# Mutating a nanobody against a Thermaceae carboxypeptidase regulatory-like domain-containing protein

The target, a carboxypeptidase regulatory-like domain-containing protein from Thermaceae: MRPMQALLALGILLTLGACGGGGGGGFSGTVTAPAGATVQGTVVLACFYLAATDSCDQDKSKTTSINTSGRSGNFSIEGLAAGDYVIVAQNEAQGLIGIYLDSQGNPAIVKPPRSGINIQLVQP

The starting nanobody: QLQLVESGGGLVQAGGSLRLSCTASGSTNLMGWFRQGPGKEREFVAYILRIAGITYYADSVKGRFTISRDNAKNTLYLQMNSLKSEDTAVYYCAARGMPPNPYYVWGKGTRVTVSS

Computed backbone of the complex, before any changes:
Amino acid sequence: MRPMQALLALGILLTLGACGGGGGGGFSGTVTAPAGATVQGTVVLACFYLAATDSCDQDKSKTTSINTSGRSGNFSIEGLAAGDYVIVAQNEAQGLIGIYLDSQGNPAIVKPPRSGINIQLVQP
Amino acid sequence: QLQLVESGGGLVQAGGSLRLSCTASGSTNLMGWFRQGPGKEREFVAYILRIAGITYYADSVKGRFTISRDNAKNTLYLQMNSLKSEDTAVYYCAARGMPPNPYYVWGKGTRVTVSS
């Protein structure tokens, strides 16, 4: 099982109706692919970050897909519960991954709403 | 300075299993396995992203190999099942800084030999 959704299902329980904090926020930004690659088919994950377990809350985390062609594409994820998030992008067909980083090169922990989330996909 | 030390290589019969370990001296965001077979270039095997647990596998190992991580021990694993002679290689653990630091830190490798 290779799709991004299948990876999120390993050891992960999806529940409907999880109680979150106040809502009404989102993330937006841009994903860029390396030379010779496309952003088409990239999935962006807003991971509700659980620092104690270094993992994502499956009920509060959301994804969106980038369907535009070319090396750059915009994304928007709305309706997020209040909390701390890490933003990840994966293009599984091309084996590319990216994470939104802070100025120190660590995964940025962000709260919605926030725009200008720019992620560079890289070959692992 | 991040250091990676692989272990678990050895001689195994075709169809058998082997588990590789890689202990890191510090935390990393993206880790993976590469391998280099006799007379071949180093090739990608699998990666795992620490935080979201996102994995990706080369087509040649999908369904047979499983990458995993124990964050408490800073240890990366590669479970290799249904081994084939084509899996014979030196296996390297690698860690990558994300942009602007897009380089790998490499272990010294552990040898896997699959006999018929």

The site is a largely hydrophobic face of strands, including target V86, V88, I97 and I99, bordered by loops carrying D54, P107 and P124. Binder L30, Y47, L49, I54 and M98 converge on target I97. Among the polar contacts, binder Y47 and the T55 backbone hydrogen-bond to target Q90, while binder R50 and N71 engage target D54.

Every structure and effect described here is predicted, and none is measured. Each step mutates the parent, meaning the best design so far.

## 1. I51V

The calculation is indifferent to I51V, and the parent stays. Valine is one carbon smaller but still meets target Y49, V86 and P107, so the extra carbon of isoleucine appears dispensable.

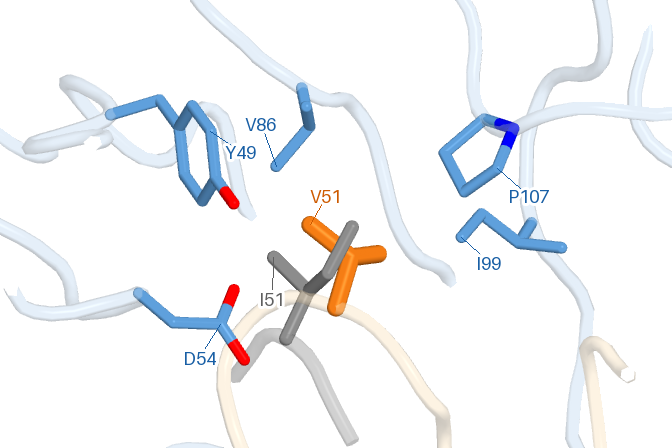
I51V near target Y49, V86 and P107, with the old side chain gray, the new one orange and target residues blue. These views use one predicted model apiece and draw its polar contacts as dashes; the text goes by what most predictions agree on, which may be fewer bonds.

## 2. L30I

L30I has essentially no predicted effect and is not kept. Leucine rests against target I97 and P124, whereas isoleucine, branching closer to the backbone, only grazes these and target I99. Looser packing seems tolerable here.

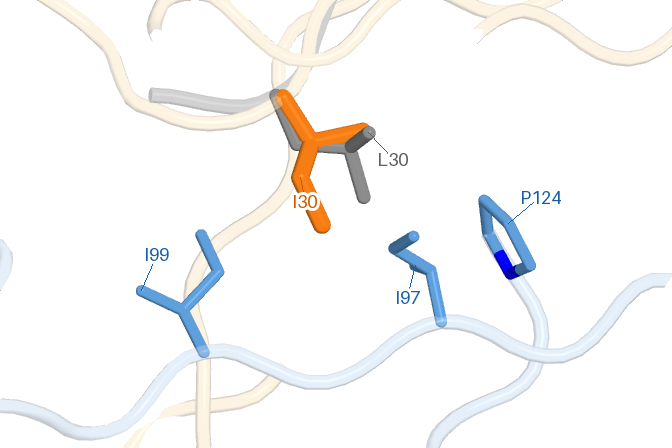
L30I beside target I97, I99 and P124.

## 3. I51S and I54L

Together, I51S and I54L are strongly disfavored by the calculation and are dropped. In the parent, I51 covers target Y49, V86 and P107, and I54 lies against target L7, V88, Q90 and I97. The variant cannot be placed reliably, so its contacts are unknown. A small polar serine plausibly suits the hydrophobic patch poorly, but the altered branching at 54 may also contribute.

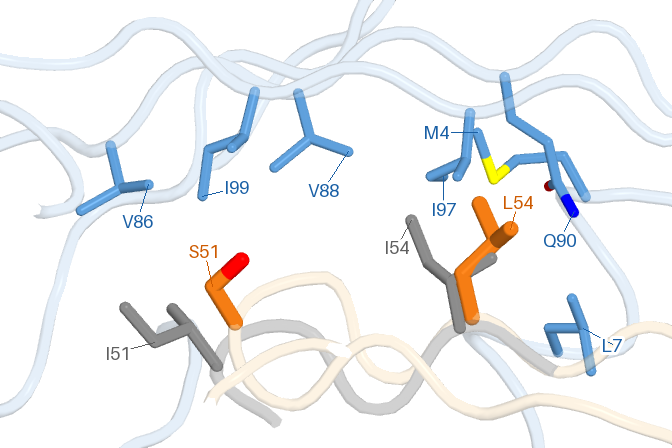
I51S and I54L laid onto the parent's pose, near target V86, V88, Q90 and I97.

## 4. A52R

With A52R the modelled interface deteriorates sharply, so alanine stays. It lightly brushes target L45, C56 and V88, while the arginine variant makes a backbone-to-backbone hydrogen bond with target D54. That bond needs no particular side chain and does not explain the loss. One possibility is that arginine is too bulky for this spot.

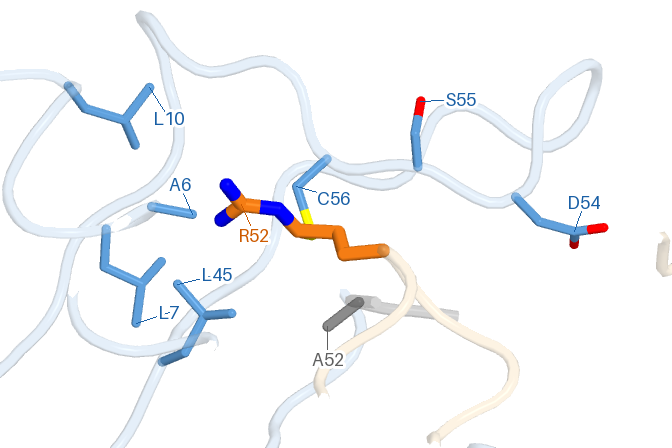
A52R with target L45, D54, S55 and C56.

## 5. R50Y

R50Y leaves the nanobody about as likely to bind, by the model, and the parent is retained. Tyrosine gives up the salt bridge to target D54, and binder N71 loses its hydrogen bond there too. However, binder A52 gains a backbone hydrogen bond to that aspartate and packing against target Y49, which may compensate.

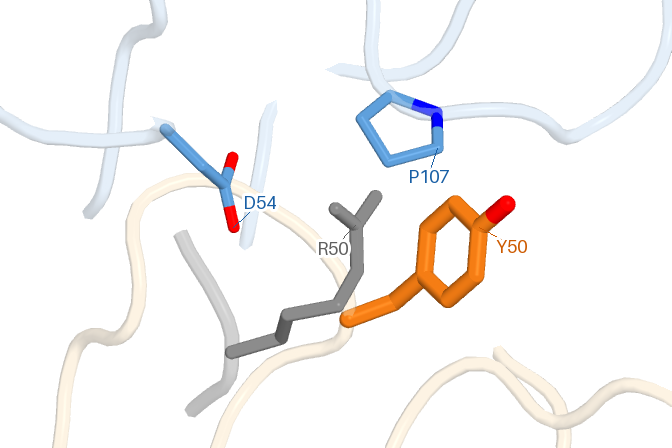
R50Y near target D54 and P107.

## 6. N29M and Y47F

The predicted effect of N29M with Y47F is negative, and neither is kept. Methionine touches target P107 as asparagine does. Phenylalanine stays against target I97 and P124 but lacks the hydroxyl that bonds to target Q90. The binder also shifts, bringing its R69 into a salt bridge with target D54. The missing hydroxyl is a reasonable suspect, although the mutations are not separated.

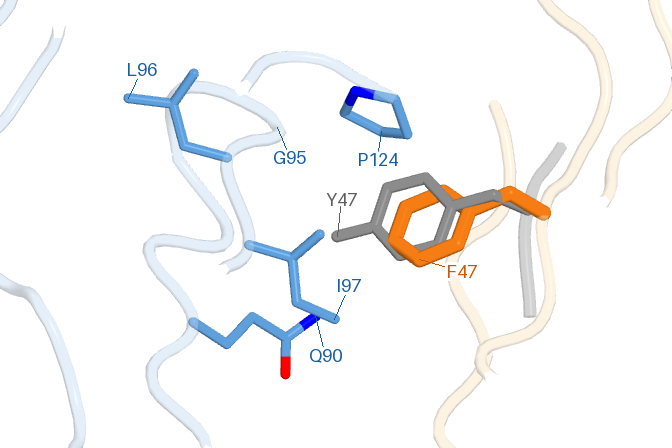
Y47F among target Q90, G95, I97 and P124.

## 7. R50Y and A52H

Combining R50Y with A52H makes the design much less likely to bind, by the model, and the parent stands. No dependable binding arrangement emerges. Because R50Y alone is neutral, the histidine is implicated, at least in this pairing. As with arginine in step 4, a large side chain at 52 may simply have too little room.

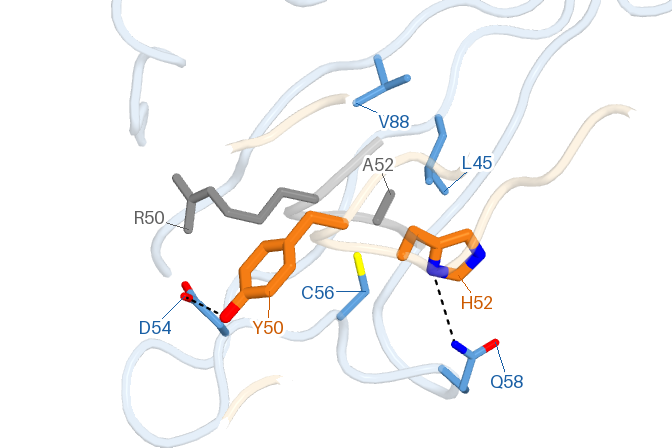
R50Y and A52H with target L45, D54, C56 and V88.

## 8. I54F and Y56K

The calculation disfavors I54F with Y56K, so both are discarded. Phenylalanine keeps target V88, Q90 and I97, trading target L7 for L45 and A89. Lysine retains tyrosine's packing with target E92 and G95, and adds a salt bridge to E92 and a hydrogen bond to its backbone. These contacts look attractive and leave the outcome unexplained. In general, an exposed salt bridge may barely repay the cost of displacing water.

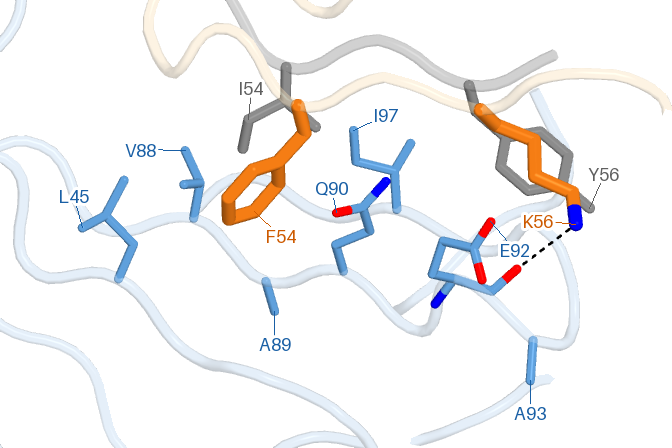
I54F and Y56K near target L45, V88, Q90 and E92.

## 9. L49G

L49G has a large negative predicted effect and is rejected. Leucine sits on target V88 and I97 at the middle of the site, and with glycine the binder's placement becomes uncertain. Removing the side chain probably leaves a hydrophobic cavity, and may also loosen the binder's backbone.

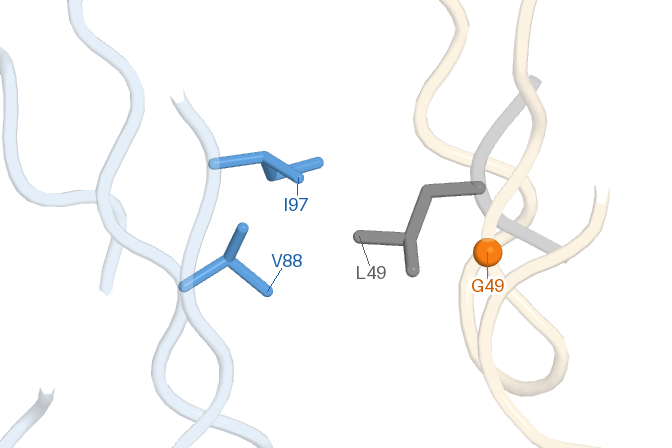
L49G opposite target V88 and I97.

## 10. M98Y

With M98Y the modelled interface neither improves nor deteriorates appreciably, and methionine stays. Its flexible chain lies along target I97, G98, I99, L101 and V122, while tyrosine meets target I99 and P107 in a shifted pose. The surface apparently accepts a ring, with some repositioning.

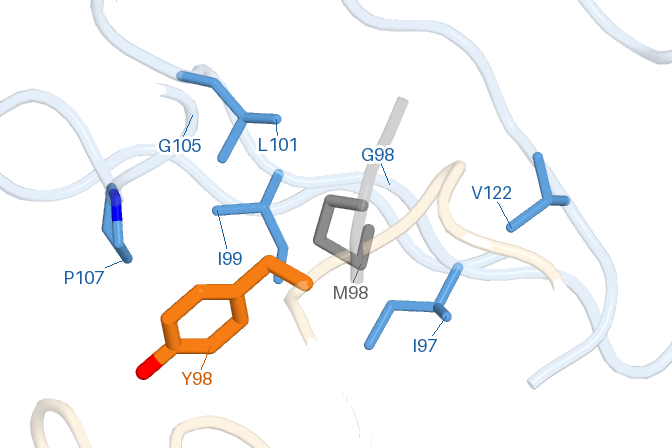
M98Y with target I97, I99, L101 and P107.

## 11. I51Y and M98F

The pair I51Y and M98F is roughly neutral in the calculation and is not carried forward. Tyrosine keeps target Y49 and P107 but loses V86, and phenylalanine keeps methionine's partners except target I97. Binder R50 also loses its salt bridge, again without an evident net cost. Both mutated positions seem to tolerate aromatic packing.

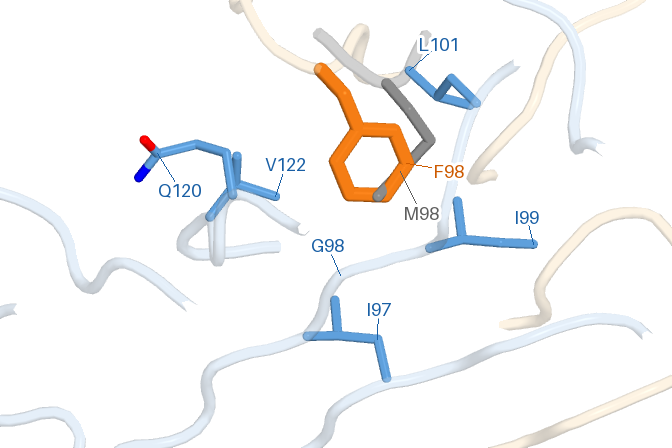
M98F alongside target G98, I99, L101 and V122.

## 12. P99R and Y104F

With P99R and Y104F the modelled interface improves, and this becomes the parent. Proline lies against target Q120 and V122, whereas arginine reaches a target loop and hydrogen-bonds to the S103 backbone. Phenylalanine loses tyrosine's hydrogen bond to the backbone of target P124, along with most of the packing there. The new loop contact is the more plausible source of the gain, though neither mutation is tested alone.

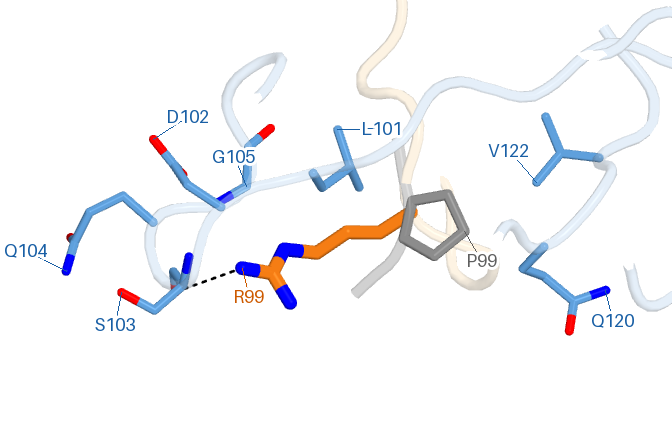
P99R with target S103, Q104, G105, Q120 and V122.

## 13. P102S and F104Y

P102S with the reversion F104Y is favored by the calculation, giving a new parent that also retains R99. The restored tyrosine settles against target P124 without its original hydrogen bond, while binder R96 loses a bond to the backbone of target Q123. Neither proline nor serine at 102 contacts the target consistently. Recovered packing may explain the gain, but serine could also act indirectly through the shape of the binder's loop.

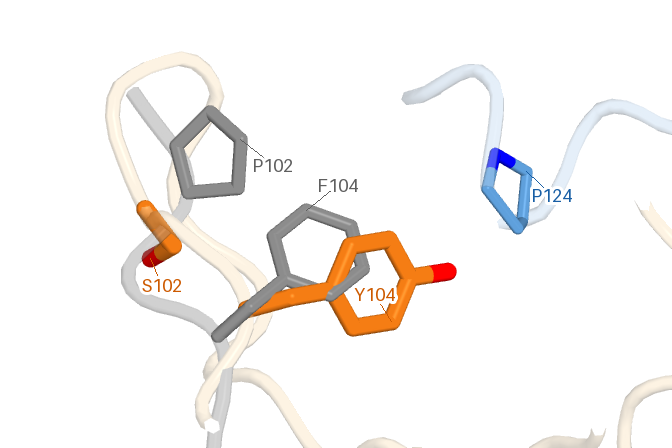
P102S and F104Y, shown with target P124.

## 14. Y56M and M98L

Y56M plus M98L makes the nanobody less likely to bind, by the model, so the parent is unchanged. Methionine at 56 keeps target E92 and G95 and adds Q90, which binder I54 releases. Leucine at 98 holds only target I99, giving up I97, G98 and L101. It may fit this stretch poorly, but tyrosine also sheds contacts there without penalty in step 10, so losing the ring at 56 could matter as much.

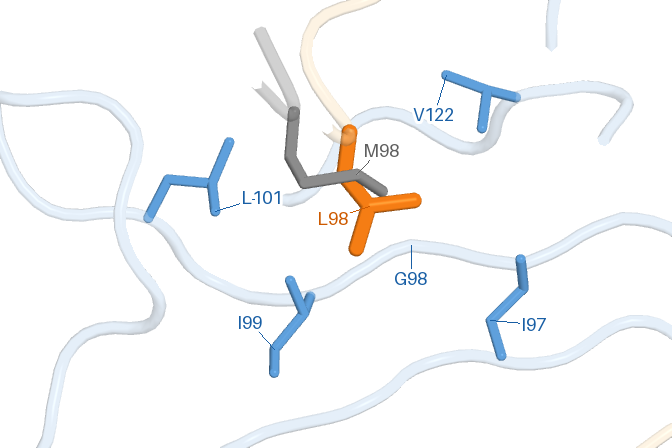
M98L beside target I97, G98, I99 and L101.

## 15. R50H and P100E

The modelled interface deteriorates with R50H and P100E, and both are dropped. Histidine scarcely reaches target D54, so the salt bridge goes, while glutamate touches target Q120 as proline does. Earlier steps lose that bridge harmlessly, making it an insufficient explanation. Replacing a rigid proline with a flexible, charged residue may contribute, as may the packing lost by binder N29, L30 and I54.

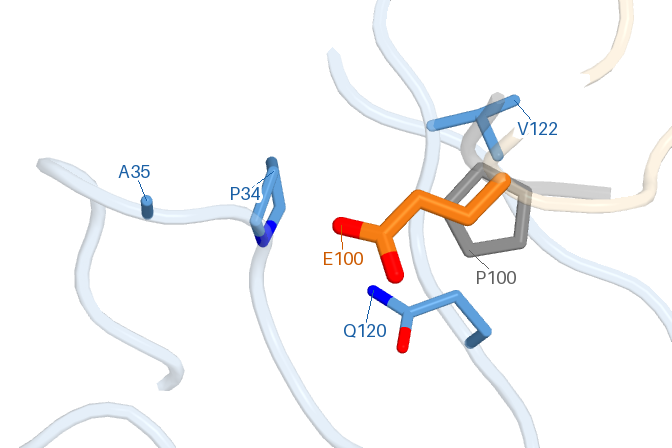
P100E near target Q120 and V122, with the parent laid onto the new pose.

## 16. N29D

The predicted effect of N29D is positive, and the mutation is kept. Aspartate has nearly the shape of asparagine and still rests on target P107. The gains lie elsewhere: binder A52 forms a backbone-to-backbone hydrogen bond with target D54, and binder R99 packs against target G105. The new charge may help position the binder's loops, though the local contact does not reveal a cause.

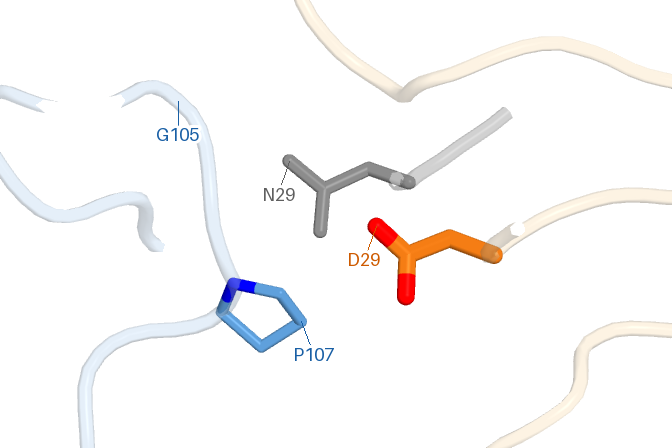
N29D next to target G105 and P107.

## The final design and what the target asks for

The best design overall comes from step 16: QLQLVESGGGLVQAGGSLRLSCTASGSTDLMGWFRQGPGKEREFVAYILRIAGITYYADSVKGRFTISRDNAKNTLYLQMNSLKSEDTAVYYCAARGMRPNSYYVWGKGTRVTVSS

It carries N29D, P99R and P102S. The calculation strongly favors it over the start, and its interface is predicted with confidence.

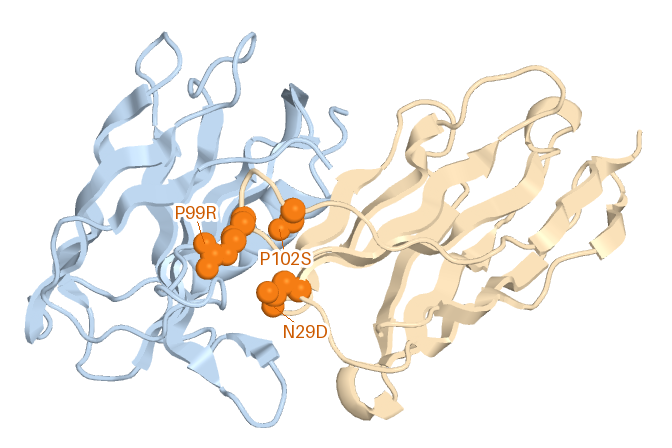
The final complex, with the target pale blue, the binder pale orange and side chains that differ from the start as orange spheres.

The predictions favor a hydrophobic center, with binder L30, Y47, L49, I54 and M98 covering target V88, I97 and I99. Around it, they favor Y47 and the T55 backbone bonding to target Q90, and tyrosines at 56 and 104 lying against target E92 and P124, respectively. The preferred design also has aspartate at 29, serine at 102, and an arginine at 99 that bonds to the backbone of target S103 and Q104.

There is predicted latitude for isoleucine at binder position 30, tyrosine at 50, valine or tyrosine at 51, and an aromatic ring at 98. The clearest things to avoid are removing the side chain at 49 and putting a bulky residue at 52, where alanine suffices for a backbone bond to target D54. Serine at 51, loss of the hydroxyl at 47, and the replacements tried at 54, 56 and 100 also warrant caution, although each is disfavored only as part of a pair.